Here is our target, a DUF1579 domain-containing protein from Hyphomonas, or possibly one domain of it: MITRLLGTYTGTGTWFEDSGRTCRYVISQTITRTPDGFRFAFHHTFENDDPEVDAVFDMVWSTGPLFLLKAGGTELGRGYVLDGFCHYTVELPGNLVEVSCLKTETGLKVWGSASRNKAGHAIAWTETLTG

And here is the 72-residue minibinder we start from: DDDKVKSIFEAWADKIKELLKQIKKNSGDEEAKEKLKQLVKAIKYFLDRFGIDTDDDDLDEVIEAAEKYLKN

Here is the predicted structure of the unmutated complex.
Amino acid sequence: MITRLLGTYTGTGTWFEDSGRTCRYVISQTITRTPDGFRFAFHHTFENDDPEVDAVFDMVWSTGPLFLLKAGGTELGRGYVLDGFCHYTVELPGNLVEVSCLKTETGLKVWGSASRNKAGHAIAWTETLTG
Amino acid sequence: DDDKVKSIFEAWADKIKELLKQIKKNSGDEEAKEKLKQLVKAIKYFLDRFGIDTDDDDLDEVIEAAEKYLKN
């Protein structure tokens, strides 16, 4: 189940605001096994002046394919893994973040959306990763 | 049902404070330091990318304190 997703990936993504603005970014990402689940770690470098991103999330198995998404032991969201597909959500005040990740023959296809970004606009993104 | 639910920002600030307290009690607690690093990174990711204007000065202060501590 999770074994298909494990690996080291690099690639690019693009985010789209409902204002019509877009931005490309470069991605490195790892998915590794942990004793009680798996870990996502990623780095984004944006083509605009936006600050670089580093993040580490631990997904901790709860029941069957279900997991809790945590950082530093703190629950941020939840999701599931089925047949090389991972989906999770993070519910923030007035903002629902959703992310999907699919194992492909050559890497990962990732997409997501959020109800708003820093500028107050709904956003969506797609990412194509190789690994 | 007049109970107030602690905001996620208050909860994050409280967790950062808890970890800082643990590290101050035992500066060799590398597990607590790693948890703090991961939590701060995740919080900043959501705040910076998804643009939630927190009116919570406490969260901003504890994030800054944690970053200073982790640098040293």

The site is a stretch of target strands and loops, with nonpolar residues such as F57, L76, V90, L92, V97 and W125 bordered by charged ones. The binder meets it with two helices and the loop after the second. All structures here are computer models, and every effect on binding is a prediction drawn from them, not a measurement.

## Round 1: Positions 9, 39 and 45

We replace F with W at binder position 9, L with V at 39, and Y with K at 45. This is predicted to destabilize the complex severely, so we keep the starting design. The original side chains cover the target's P93, A71 and T74, and F42, V53 and F57, respectively. The variant cannot be placed reliably, perhaps because all three nonpolar contacts are disturbed at once.

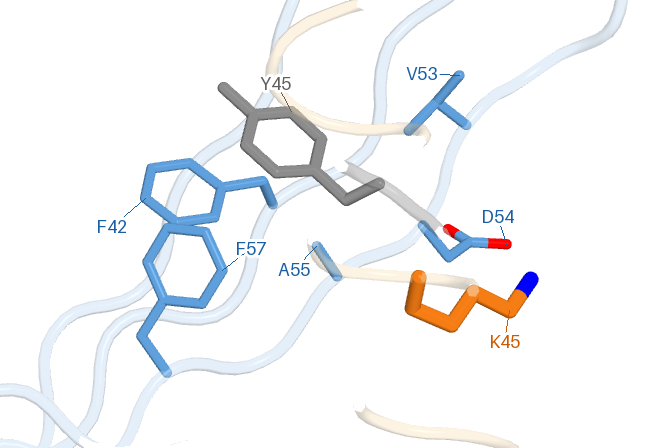
Y to K at position 45 near the target's F42, V53 and F57, with the old side chain gray, the new orange and target residues blue. Each close-up shows one of several predicted models, with close polar atoms joined by dashes; the description keeps to bonds found in a majority of the models.

## Round 2: Positions 1, 2 and 51

Next come D to S at position 1, D to Y at 2, and G to A at 51. The predicted effect is positive, and we carry all three forward. The first two positions make no lasting target contact, while 51 goes from grazing the target's N117 and K118 to grazing only K118. Alanine may stiffen the loop, but the contacts don't explain the gain.

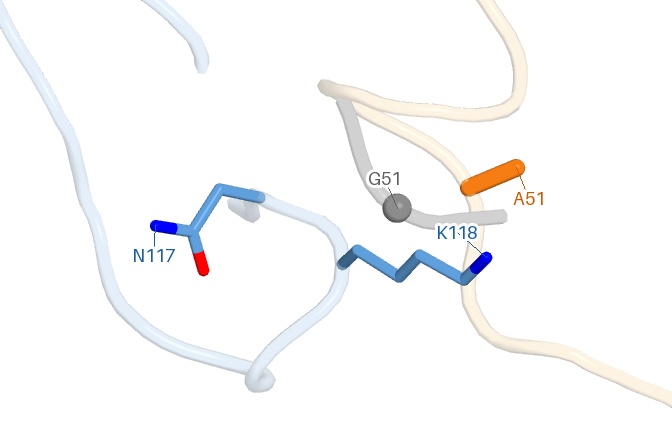
G to A at position 51, beside the target's N117 and K118.

## Round 3: Positions 45 and 46

Y to K at position 45, with F to M at 46, is expected to hurt badly, and we discard both. These helix 2 rings share the target's F57, with binder F46 also reaching L76 and V90. No dependable arrangement emerges without them. A charge and a flexible chain are plausibly poor substitutes on this oily surface.

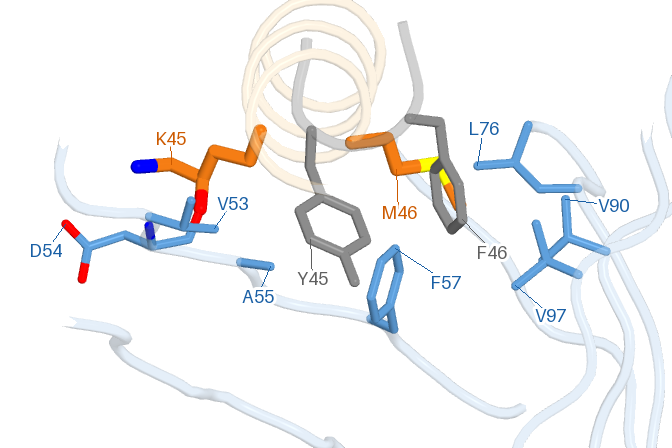
Y to K at position 45 and F to M at 46, with the target's V53, F57, L76 and V90.

## Round 4: Positions 9, 47 and 49

We try F to R at position 9, L to A at 47, and R to A at 49. The predicted effect is strongly negative, so none stays. Beforehand, binder F9 rests on the target's P93, binder L47 brushes K118, and binder R49 bonds to K118 backbone to backbone. Afterward the placement is too uncertain to say which contact matters.

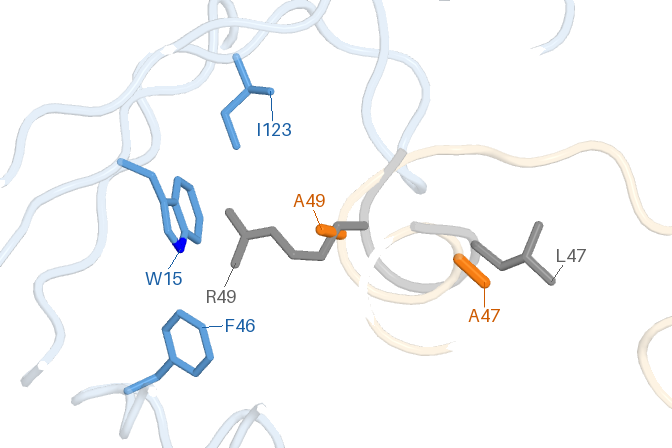
L to A at position 47 and R to A at 49, with the target's W15, F46 and I123.

## Round 5: Positions 4 and 52

K to R at position 4, with I to F at 52, is predicted to improve binding, and both join the best design so far. Position 4 stays off the target. At 52, isoleucine touches only the target's R116, whereas phenylalanine extends across R116, K118, A119 and G120, and binder A51 gains a backbone hydrogen bond to K118. The broad ring is the likelier contributor.

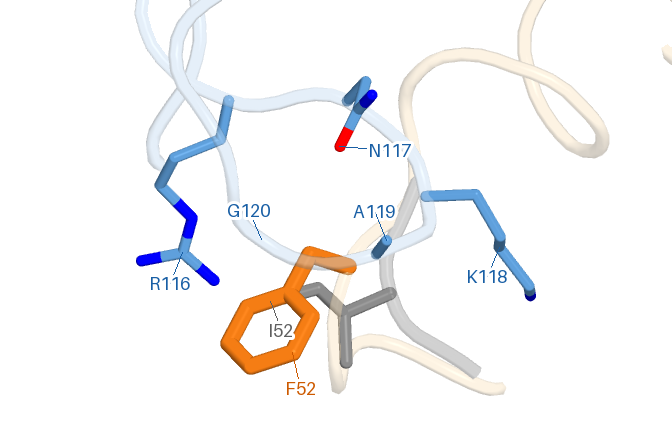
I to F at position 52, alongside the target's R116 through G120.

## Round 6: Positions 5, 6 and 7

Now we make V to G at position 5, K to L at 6, and S to R at 7. Predicted binding is essentially unchanged, and we leave them behind. None of the old residues holds the target. Binder L6 now meets the target's P93 and binder G5 skims L92 and P93, but binder D55 loses its salt bridge to K118. Gains and losses may cancel.

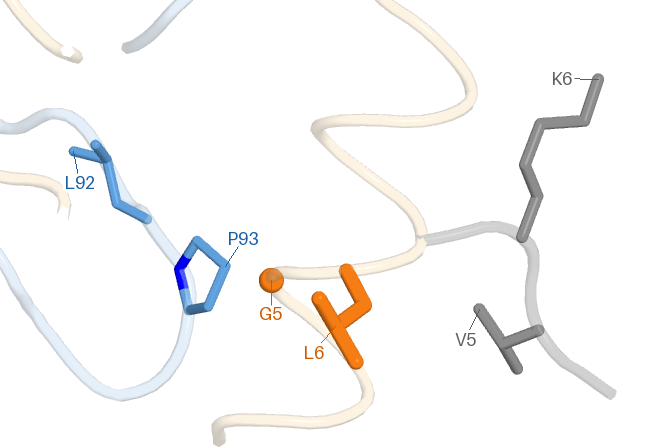
V to G at position 5 and K to L at 6 near the target's L92 and P93, with the old binder overlaid on the new pose.

## Round 7: Positions 52, 53 and 55

F to I at position 52, D to Q at 53, and D to E at 55 are predicted to impair binding, and are dropped. Isoleucine keeps only K118 of the target loop that the ring covered. Position 53 makes no stable contact either way. Binder E55 preserves the charge but loses the K118 salt bridge, suggesting that geometry matters too.

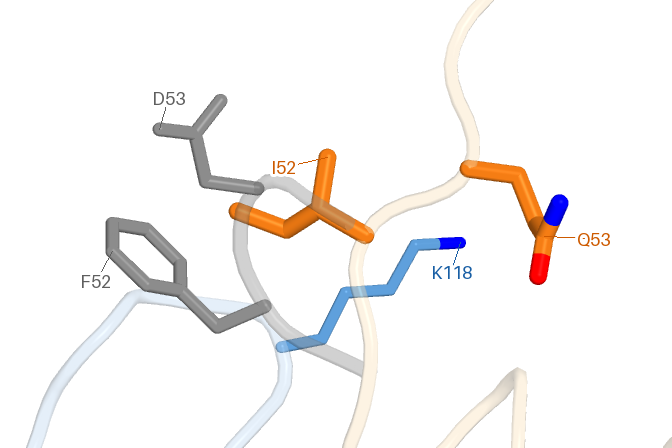
F to I at position 52 and D to Q at 53 near the target's K118, with the old binder overlaid on the new pose.

## Round 8: Positions 39 and 46

We change L to S at position 39 and F to M at 46. The pair is expected to hurt, so we move on without it. Small, polar serine gives up the target's A71 and T74 and only brushes G72. Methionine retains F57 and L76 but loses V90, L92 and V97. Both probably leave nonpolar surface less well covered.

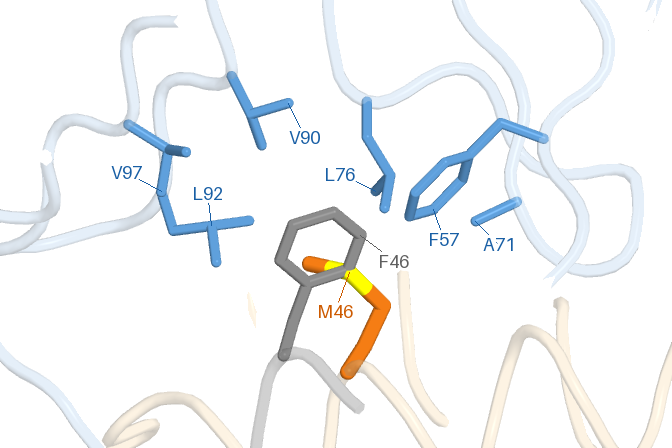
F to M at position 46, among the target's F57, L76, V90, L92 and V97.

## Round 9: Positions 6 and 13

For K to L at position 6 with A to I at 13, the predicted effect is negative, and neither is kept. Neither position consistently touches the target, before or after, so direct contacts offer no explanation. Binder L39, F46 and A51 each lose a contact, which might reflect a shift caused by the bulkier isoleucine in helix 1.

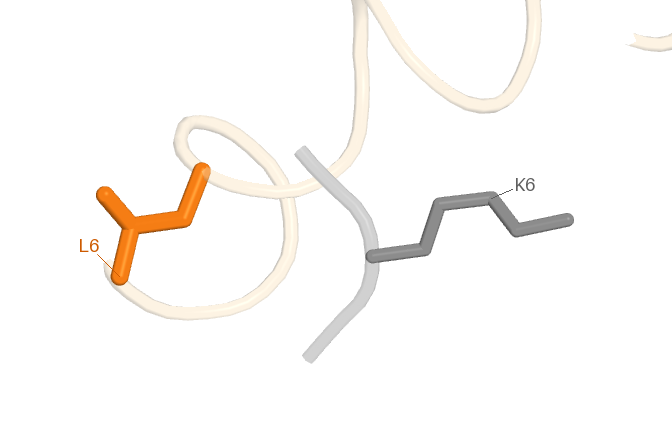
K to L at position 6, with the old binder overlaid on the new pose and no target residue close enough to show.

## Round 10: Positions 41, 51 and 52

Take K to S at position 41, A to G at 51, and F to M at 52. Together they are predicted to impair binding sharply, and we reject them. Serine turns a faint contact with the target's D54 into a hydrogen bond to its backbone. But glycine loses the bond to K118, and methionine leaves that loop for P93 and N95. Those losses seem to outweigh the new bond.

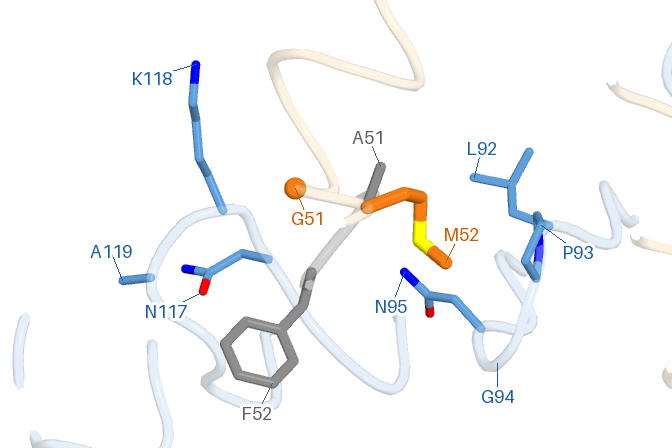
A to G at position 51 and F to M at 52, with the target's P93, N95, N117 and K118.

## Round 11: Positions 15, 48 and 50

K to N at position 15, D to E at 48, and F to L at 50 are predicted to destabilize the complex, so the best design so far stands. Asparagine adds a hydrogen bond to the existing contact with the target's T74, while glutamate loses a faint touch on K118. Leucine keeps V97 and W125 but no longer reaches A114, possibly underfilling that pocket.

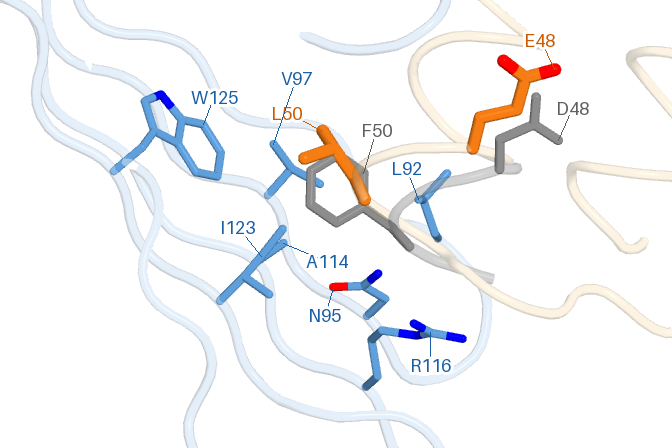
F to L at position 50 and D to E at 48, with the target's V97, A114 and W125.

## Round 12: Positions 8, 9 and 52

Here we have I to M at position 8, F to Q at 9, and F to M at 52. The predicted effect is heavily negative, and all are discarded. Binder I8 sits against the target's E91, L92 and P93, but methionine makes only glancing contacts. Glutamine keeps P93 and loses L92, and position 52 retains just R116. Packing thins in separate places, so the blame may be shared.

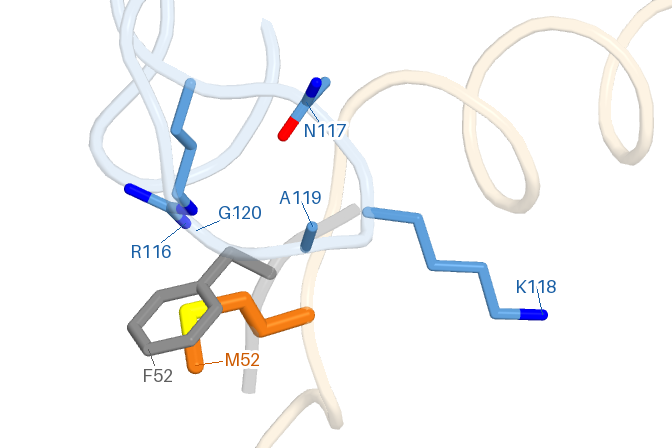
F to M at position 52, beside the target's R116 through G120.

## Round 13: Positions 46 and 48

F to I at position 46, with D to T at 48, is expected to hurt, and we keep neither. Threonine trades a slight contact with the target's K118 for packing against V53. Isoleucine holds only L92, losing F57, L76, V90 and V97. As with methionine, being hydrophobic seems insufficient without the ring's breadth.

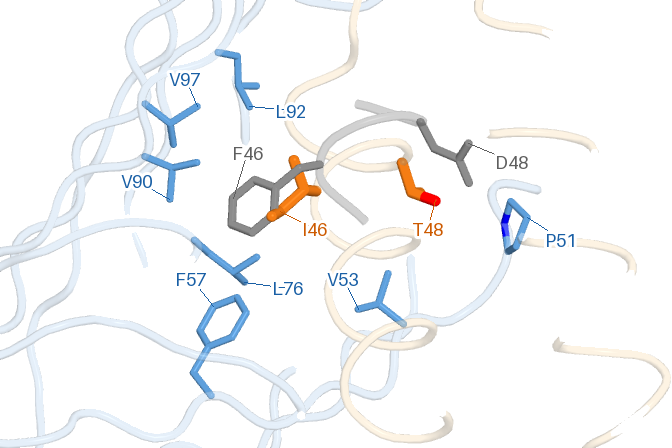
F to I at position 46 and D to T at 48, with the target's V53, F57, V90 and L92.

## Round 14: Positions 45, 51 and 52

Y to F at position 45, A to G at 51, and F to L at 52 are predicted to destabilize the complex greatly, and are set aside. The ring at 45 still meets the target's F42 and V53, and glycine still bonds to K118. The clearest difference is at 52, where leucine abandons that target loop for L92, making it the leading suspect.

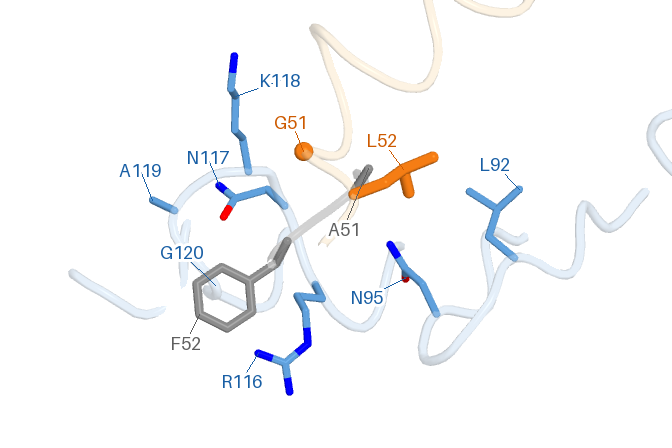
A to G at position 51 and F to L at 52, with the target's L92 and R116 through G120.

## Round 15: Positions 15, 38 and 56

We make K to N at position 15, Q to E at 38, and D to T at 56. These are predicted to stabilize the complex, and we adopt them. Asparagine again hydrogen-bonds to the target's T74. Position 38 exchanges packing on the target's V56 for a salt bridge with its R39, despite the like charge of its D58 nearby. Position 56 stays clear of the target. The new polar pairings may help, though neither is tested alone.

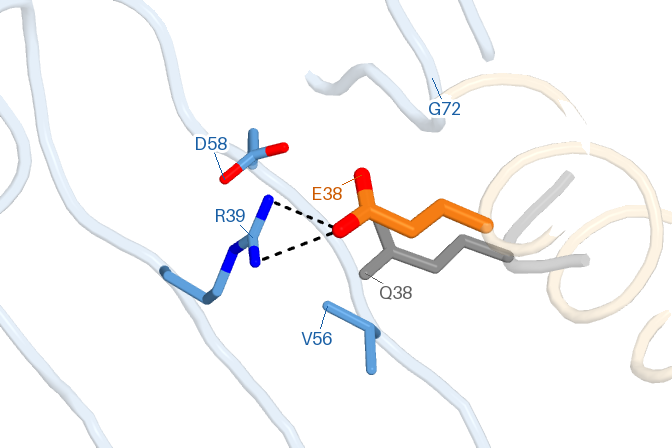
Q to E at position 38, near the target's R39, V56 and D58.

## Round 16: Positions 12, 19 and 38

W to Y at position 12, L to V at 19, and E to Q at 38 are expected to hurt considerably, so none is retained. Tyrosine keeps the target's L76 and picks up A71 and T74, but loses L92 and tryptophan's hydrogen bond to the E75 backbone. Valine loses a light touch on G72, and glutamine returns to V56 without the salt bridge. The lost polar links are plausible causes.

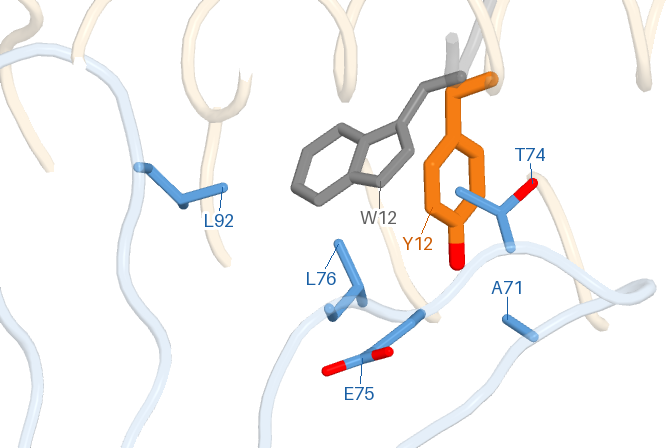
W to Y at position 12, with the target's A71, T74, E75, L76 and L92.

## Round 17: Positions 39, 41 and 50

L to M at position 39, K to N at 41, and F to Q at 50 are predicted to impair binding severely, and are not taken up. Methionine slips from the target's A71 and T74 to G72, while position 41 still just grazes the target's D54. Glutamine meets L92 and hydrogen-bonds to N95, but vacates V97, A114 and W125, probably a poor exchange for a buried ring.

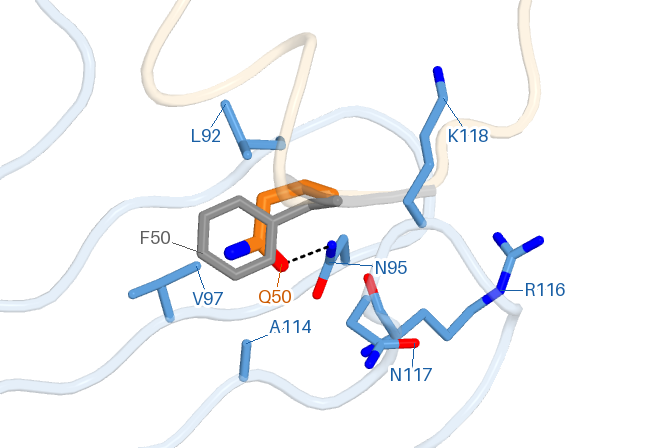
F to Q at position 50, with the target's L92, N95, V97 and A114.

## What this target wants

The best design overall carries the replacements from rounds 2, 5 and 15: SYDRVKSIFEAWADNIKELLKQIKKNSGDEEAKEKLKELVKAIKYFLDRFAFDTDTDDLDEVIEAAEKYLKN

It is predicted to bind far better than the starting design, and its interface is modelled with confidence.

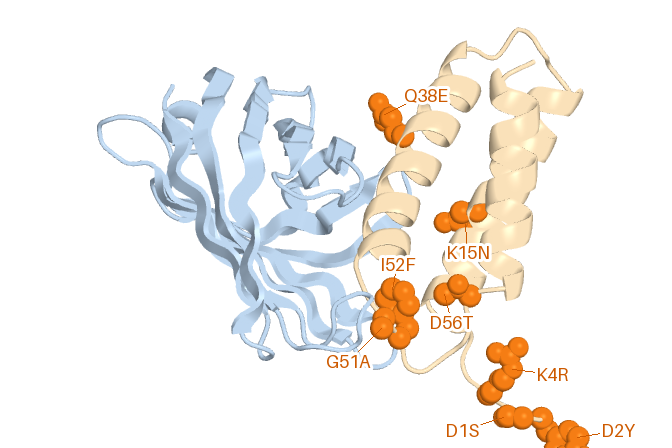
The final complex, with the target pale blue, the binder pale orange and side chains that differ from the start as orange spheres.

Since replacements always come in groups, each position's role is an inference. The predictions favor an aromatic center: binder Y45 on the target's F42 and V53, binder F46 on F57, V90 and L92, and binder F50 on V97, A114 and W125. Around it, they favor nonpolar binder I8, F9 and W12 along the target's L76, L92 and P93, and leucine at 39 against A71 and T74.

In the binder's loop, they favor alanine at 51 and phenylalanine at 52. That ring finally rests on the target's L92, with the loop's backbone bonded to R116, so its exact partners seem adjustable. At the rim, they favor matched polar groups, with binder N15 facing the target's T74 and binder E38 facing its R39.

What the predictions suggest avoiding is lysine at 45, glycine at 51, and smaller, floppier or polar substitutes for the rings at 46, 50 and 52, even when the change brings a new hydrogen bond.